# Side-chain swaps in a minibinder against a Pontiella cupin

The target was a cupin type-2 domain-containing protein from Pontiella.

Target sequence: MDIYNVENGETVFDQDGCVGTRLYEAAGCEYVHLAIAPGGGIPEHALPLAVSFYVLEGRGRCTVSGAECEVSAGEMVECPPNEPRGWRNESAETLQVLVIKRAANRAGHELR

Starting binder sequence: QSAGERHDRALRRFLSDEQAAEVMRIAGTSRTSREALRAFEEFLRKYGGEVSAESAEAARKIVQIFMI

Here is the predicted structure of the unmutated complex.
């Protein structure tokens, strides 16, 4: 049994008060921890991946497909493939989010 | 103006059209952070003599947005 955490993960993003650490990756899924300082965030961007955002601690403003909502600890946001998503922490405490990136299925040469 | 168009415009401030298009392809189509980083390292090997260290770092920061 292996334990994955921020201390043994790989930093994959460190800008604008936001630090993203890859915790684990397997079978087309990637798990990233975000720590977003007060005033920090990540610009909107889109990927050909479904992404789930689960807030571990704090609260922040999440934008998905142009709609935005305050999301707090214990709440989850789903972002479909190819829809823009972004985060901003307007609170006075660190926002922590578990990011679950799921690769979209890719049709091969055999359809089923 | 879409988010992808804003990132593309930012890249073109310091990269050629060909280079910016390749960085956006890497950023927008990689499925994992490891795949994105590997593809970006290959980009730097291909264009390394044409891209300053400052421009390479700016491009890396944009690619890293797409790792989230």
């Amino acid at each position: 049994m292996d334990i994955y955490n921020v201390e043994n993960g790989e930093t994959v993003f460190d800008q604008d008060g936001c630090v993203g650490t890859r915790l684990y990756e397997a079978a087309g899924c990637e798990y990233v921890h975000l720590a977003i300082a007060p005033g920090g965030g990540i610009p909107e961007h889109a990927l050909p991946l479904a992404v789930s955002f689960y807030v571990l601690e704090g609260r922040g403003r999440c934008t998905v497909s142009g709609a935005e909502c305050e999301v707090s600890a214990g709440e989850m946001v789903e972002c479909p493939p190819n829809e823009p998503r972004g985060w901003r922490n307007e609170s006075a405490e660190t926002l922590q989010v578990l990011v679950i990136k799921r690769a979209a299925n890719r049709a091969g040469h055999e359809l089923r | 103006q879409s988010a992808g168009e804003r990132h593309d415009r930012a890249l073109r401030r310091f990269l050629s059209d060909e280079q910016a298009a390749e960085v956006m392809r890497i950023a927008g189509t990689s499925r994992t952070s490891r795949e994105a980083l590997r593809a970006f390292e290959e980009f730097l090997r291909k264009y390394g003599g044409e891209v300053s260290a400052e421009s390479a770092e700016a491009a890396r920061k944009i690619v890293q947005i797409f790792m989230i």

All structures and effects on binding were computed rather than measured.

## Round 1: Ile65Val

Binder Ile65, in helix 4, packed against target Phe13, Ile42, Pro43 and His45, with a backbone hydrogen bond to His45. The predicted binding call for Ile65Val was a loss. Valine kept these partners, but being one carbon shorter, it may have filled the space less snugly.

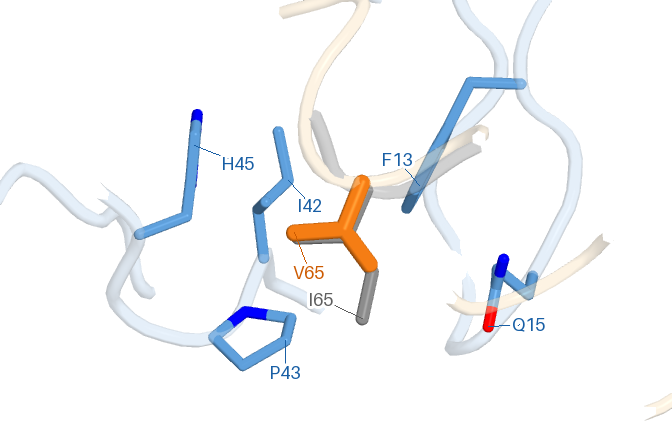
Ile65Val beside target Phe13, Ile42, Pro43 and His45, with the old side chain gray, the new one orange and target residues blue. The close-ups each come from a single predicted structure, whose polar contacts are dashed; the text counts only contacts that most of the models share.

## Round 2: Lys61Glu

Binder Lys61, in helix 4, lay against target Gln15 and hydrogen-bonded to it through the backbone. The modelled effect of Lys61Glu on binding was detrimental. Both contacts survived, but a positive charge may have been better suited to the neighborhood of target Asp14.

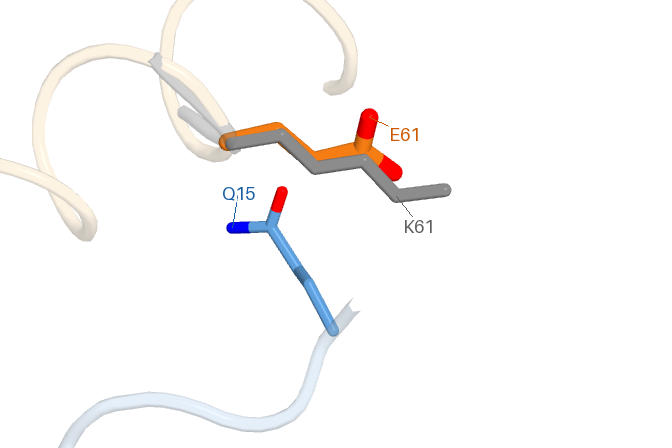
Lys61Glu beside target Gln15.

## Round 3: Gly4Asn

Binder Gly4, in helix 1, had no stable target contact. For the Gly4Asn variant, predicted affinity rose, and it became the parent, the design on which further swaps were made. Asparagine rested on target Ala46 and hydrogen-bonded to its backbone. This new anchor apparently outweighed the loss of a salt bridge between binder Arg6 and target Glu44.

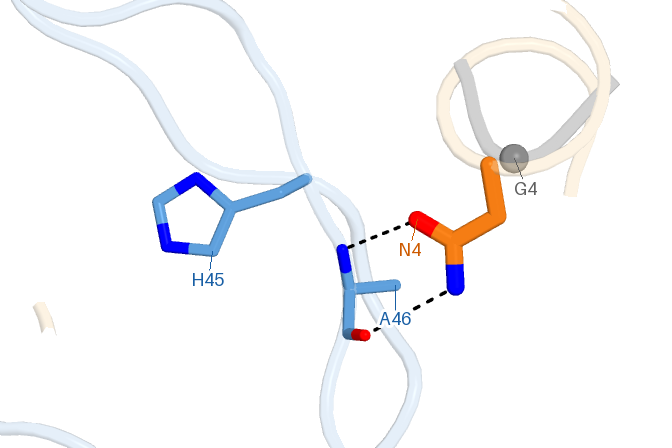
Gly4Asn beside target His45 and Ala46.

## Round 4: Phe66Trp

Binder Phe66, in helix 4, packed against target His45 and Leu47. The computed binding call for Phe66Trp was a large loss. Tryptophan retained only Leu47, and neighboring binder Ile65 lost its contact with target Ile42 and its backbone bond to His45. Despite new contacts elsewhere, the larger ring probably pushed this segment out of place.

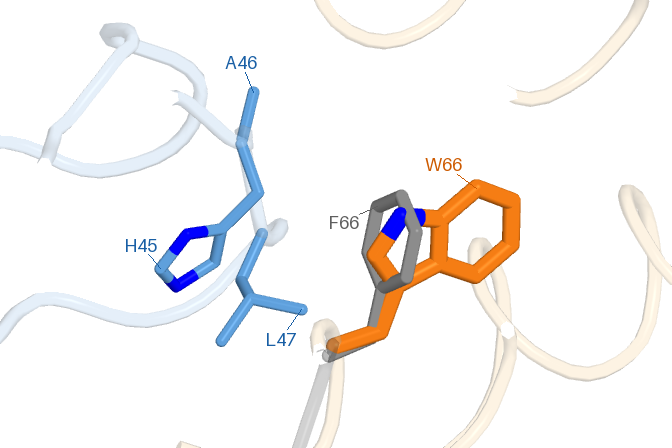
Phe66Trp beside target His45, Ala46 and Leu47.

## Round 5: Ile68Met

Ile68, the binder's last residue, sat against the hydrophobic target residues Phe13, Leu34 and Ile42. The predicted effect of Ile68Met on binding was unfavorable. Methionine additionally reached target Gly20 and Val32, while binder Ile65 lost touch with Ile42. A compact, branched side chain may have fitted better than a flexible one with greater reach.

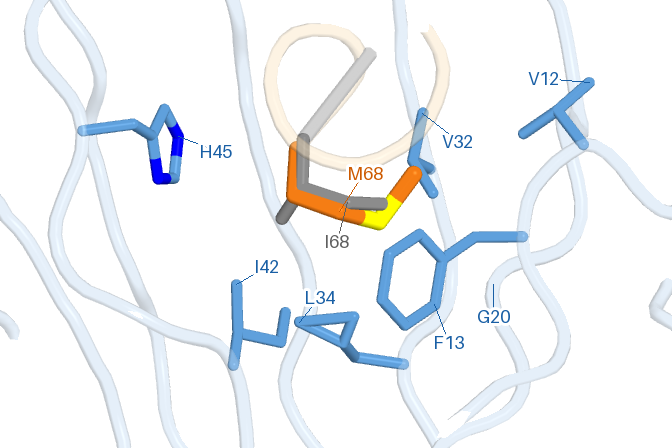
Ile68Met among target Phe13, Gly20, Val32, Leu34 and Ile42.

## Round 6: Arg31Ser + Ser33Gly + Phe66Gly + Ile68Gln

Binder Arg31, in a loop, only grazed the target, whereas Ser33, in helix 3, touched target Val12 and hydrogen-bonded to Arg22 and Glu30. Binder Phe66 and Ile68 made the packing contacts described above. For this variant, predicted affinity fell far below the parent's. No reliable bound structure emerged. Removing polar and hydrophobic anchors together was the likely cause, though no single swap could be blamed.

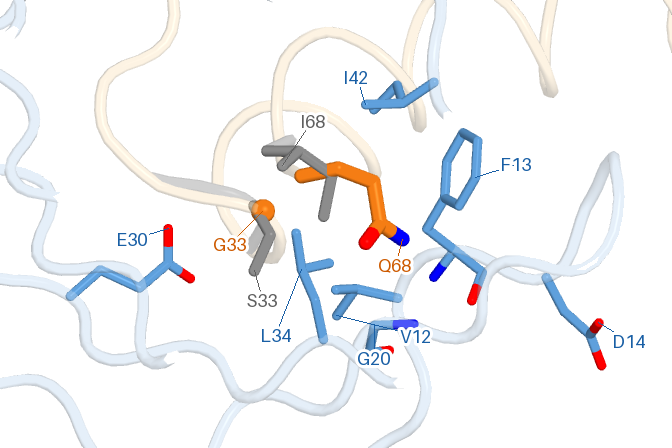
Ile68Gln and Ser33Gly, with the variant superimposed on the parent's pose, near target Val12, Phe13, Glu30, Leu34 and Ile42.

## Round 7: Gly28Glu

Binder Gly28, in helix 2, brushed target Leu47 and Pro48. The modelled binding call for Gly28Glu was a gain, and the swap was carried forward. Glutamate was equally peripheral, but binder Gln64 gained packing with target Phe13 and a hydrogen bond to the Asp14 backbone, while binder Ile65 lost Phe13 and Ile42. The benefit may have been indirect, perhaps because glutamate favors a helix more than glycine does.

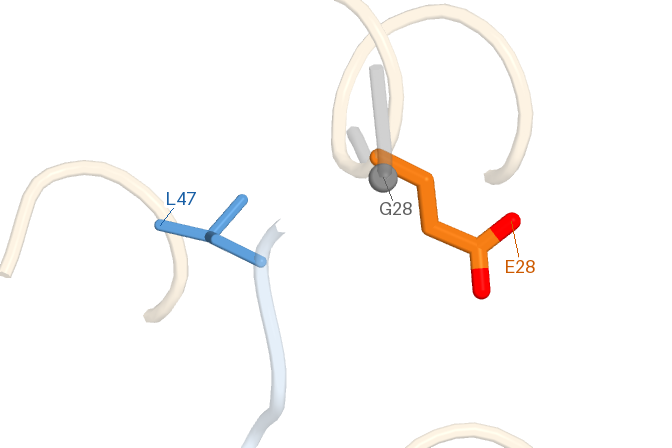
Gly28Glu beside target Leu47.

## Round 8: His7Ser

Binder His7, in helix 1, hydrogen-bonded to the backbone of target Glu44. The computed effect of His7Ser on binding was detrimental. Serine made no lasting target contact, probably because it was too short to span the gap.

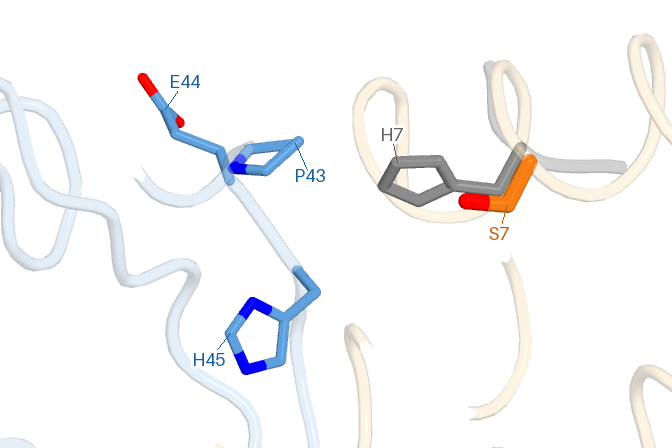
His7Ser beside target Pro43, Glu44 and His45.

## Round 9: Lys61Ile

Binder Lys61 still packed against target Gln15 and bonded to it through the backbone. For the Lys61Ile variant, predicted affinity fell relative to the parent. Isoleucine kept both contacts, although binder Ser33 lost its bond to target Arg22. As with glutamate, the missing positive charge was a possible explanation.

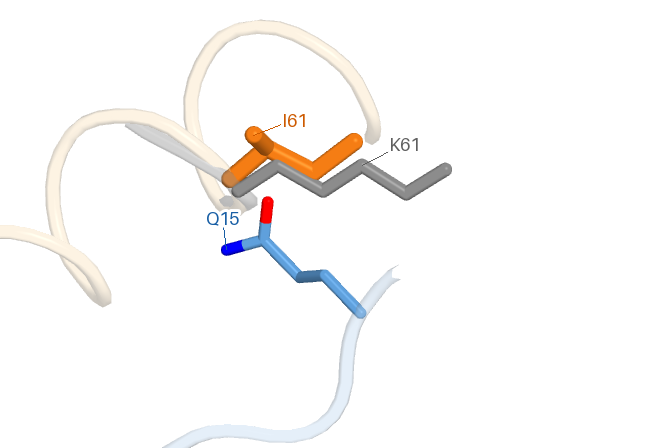
Lys61Ile beside target Gln15.

## Round 10: Arg31Glu

Binder Arg31 made only glancing contact with target Leu49. The predicted binding call for Arg31Glu was essentially no change, and the parent was retained. Glutamate touched Leu49 just as lightly, suggesting that charge mattered little at this loop position.

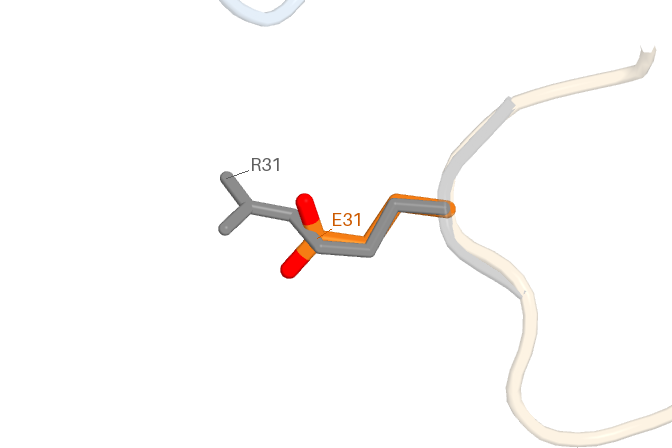
Arg31Glu, with no target residue near enough to be drawn.

## Round 11: Asn4Pro + Arg6Gln + Gln64Arg + Ile68Tyr

Binder Asn4 bonded to target Ala46, and Arg6 skimmed target Glu44. Binder Gln64, in helix 4, packed against target Val12 and Phe13 and bonded to Asp14 and Gln15, while Ile68 occupied its hydrophobic site. The modelled effect of the four swaps on binding was strongly detrimental. The complex could not be modelled with confidence. Proline may have disturbed helix 1, and arginine and tyrosine may have crowded their sites, but these effects were not separated.

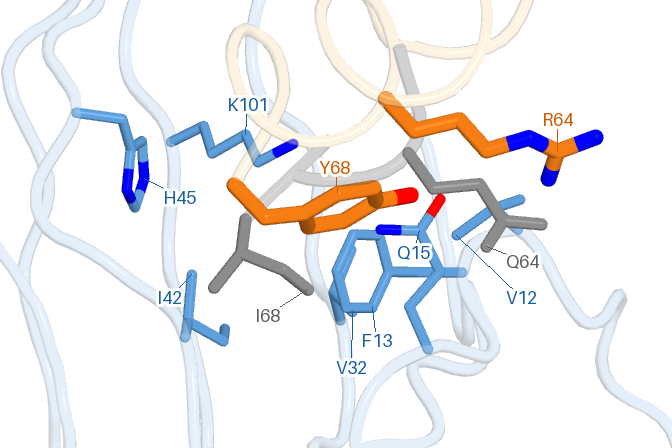
Ile68Tyr and Gln64Arg near target Val12, Phe13, Gln15, Val32 and Ile42.

## Round 12: Ala27Ile

Binder Ala27, in helix 2, lightly touched target Leu47. For the Ala27Ile variant, expected affinity dropped below the parent's. Isoleucine added no real packing. Binder Phe66 gained a backbone bond to target Lys101, but binder Ser33 lost target Val12 and Arg22, suggesting that the extra bulk shifted the binder.

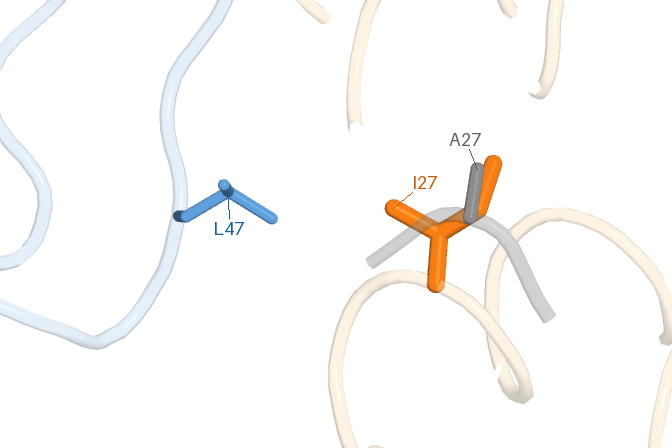
Ala27Ile beside target Leu47.

## Round 13: Arg9Ser + Ala10Ser + Leu37Ile + Glu41Arg

Binder Arg9 and Ala10, in helix 1, and Glu41, in helix 3, had no stable target contacts. Binder Leu37, also in helix 3, grazed target Glu10 and Val12. The computed binding call for the combination was a gain, and all four swaps entered the parent. Ile37 also brushed target Arg22, while the other three stayed clear of the target. The contacts did not explain the gain, and no swap could be credited alone.

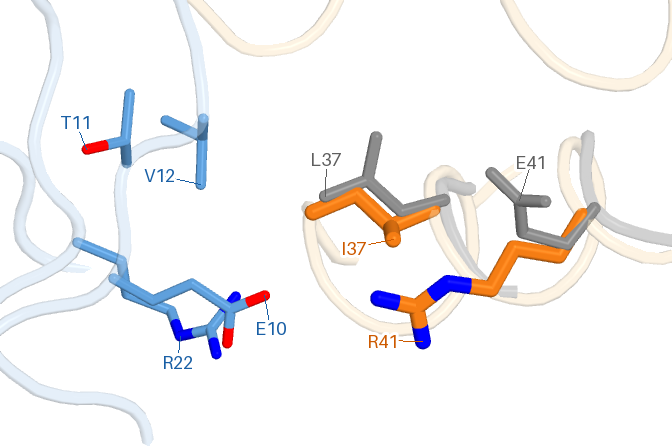
Leu37Ile and Glu41Arg near target Glu10, Thr11, Val12 and Arg22.

## Round 14: Ala3Pro + Ser33Ala + Gln64Glu + Ile65Met

Binder Ala3, in helix 1, rested on target Glu44, and Ser33 bonded to target Arg22 and Glu30. Binder Gln64 engaged target Val12 through Gln15, and Ile65 packed against target Pro43 and His45. The predicted effect of these swaps on binding was severely detrimental.

Pro3 added target Pro84, and Met65 kept isoleucine's partners. Ala33 lost both side-chain hydrogen bonds, Glu64 lost target Val12 and the Asp14 backbone bond, and binder Arg34 moved its salt bridge from target Glu25 to Glu10. The missing hydrogen bonds plausibly contributed, though no swap was tested alone.

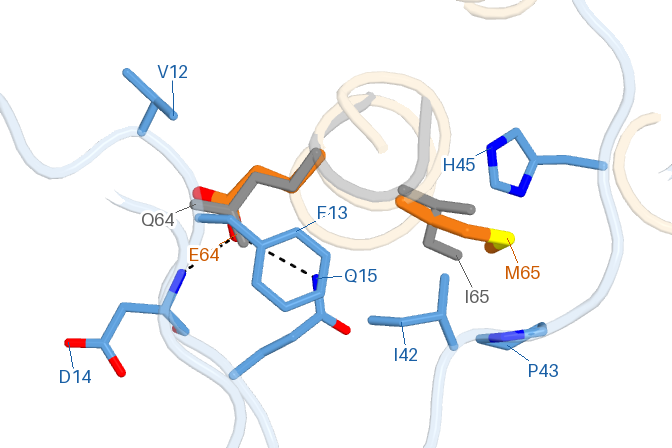
Ile65Met and Gln64Glu near target Phe13, Asp14, Gln15, Pro43 and His45.

## Round 15: Ala27Gln

Binder Ala27 remained in marginal contact with target Leu47. For the Ala27Gln variant, modelled affinity fell relative to the parent. Glutamine bonded to the backbone of target Ala46, and binder Arg6 regained its salt bridge with target Glu44, but binder Gln64 lost target Val12. Together with Ala27Ile, this suggested a preference for a small residue here.

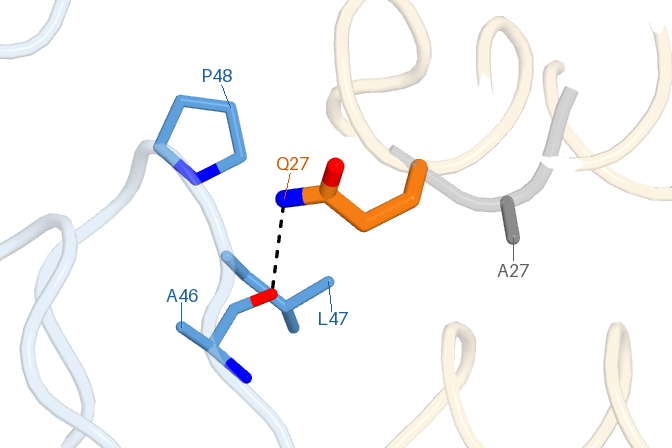
Ala27Gln beside target Ala46, Leu47 and Pro48.

## Round 16: Gln64Met

Binder Gln64 packed against target Val12 and Phe13 and hydrogen-bonded to Gln15 and the Asp14 backbone. The predicted binding call for Gln64Met was a loss. Methionine preserved the packing but formed neither bond. Contacts gained elsewhere apparently did not make up for the missing amide.

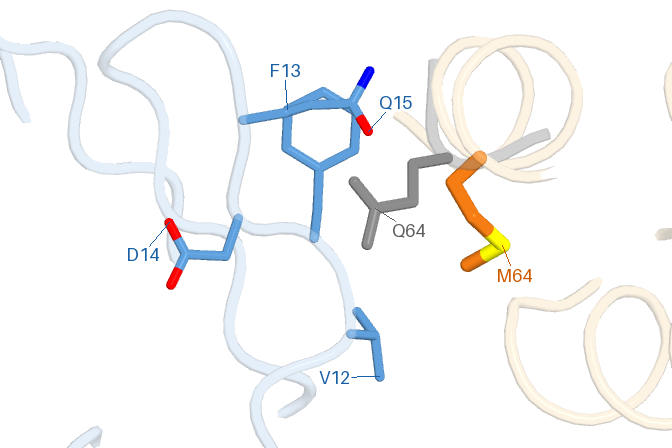
Gln64Met beside target Val12, Phe13, Asp14 and Gln15.

## Round 17: Asn4Ile + His7Thr + Lys61Asn + Gln64His

Binder Asn4 and His7 bonded to the target backbone at Ala46 and Glu44, respectively, while binder Lys61 and Gln64 both bonded to target Gln15. The computed effect of the four swaps on binding was strongly detrimental. No trustworthy bound arrangement was found, probably because two groups of polar anchors were disturbed at once.

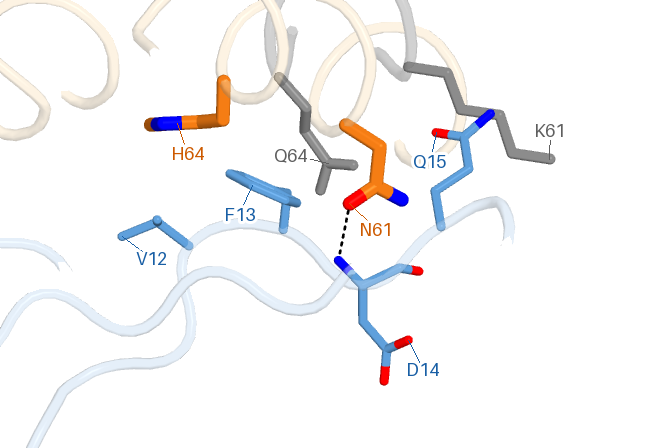
Gln64His and Lys61Asn near target Val12, Phe13, Asp14 and Gln15.

## Final design and the target's preferences

The best design came from round 13 and carried Gly4Asn + Arg9Ser + Ala10Ser + Gly28Glu + Leu37Ile + Glu41Arg. It was predicted to bind far better than the starting design, with a confidently modelled interface.

Final binder sequence: QSANERHDSSLRRFLSDEQAAEVMRIAETSRTSREAIRAFREFLRKYGGEVSAESAEAARKIVQIFMI

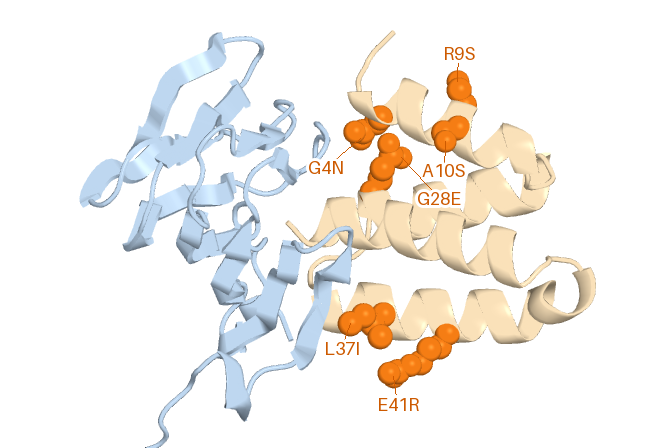
The final complex, with the target pale blue, the binder pale orange and side chains that differ from the start as orange spheres.

The predictions favored closely fitted hydrophobic residues at the binder's C-terminus: Ile65 against target Pro43 and His45, Phe66 against His45 and Leu47, and Ile68 against Phe13, Leu34 and Ile42. Binder Met67, never varied, touched target Val12 and made a backbone bond to Lys101.

Around this core, they favored polar side chains able to reach the target backbone: binder Asn4 to Ala46, His7 to Glu44, and Gln64 to Asp14 as well as to the Gln15 side chain. Lysine was preferred at binder position 61, and glutamate over glycine at 28. In helix 3, binder Ser33 bonded to target Arg22 and Glu30, and binder Arg34 paired with target Glu25, although neither was tested alone.

Binder position 31 tolerated charge reversal. The predictions disfavored enlarging binder positions 27 or 66, shortening 7 or 65, placing methionine at 64 or 68, and replacing several anchors together, even when a swap added contacts.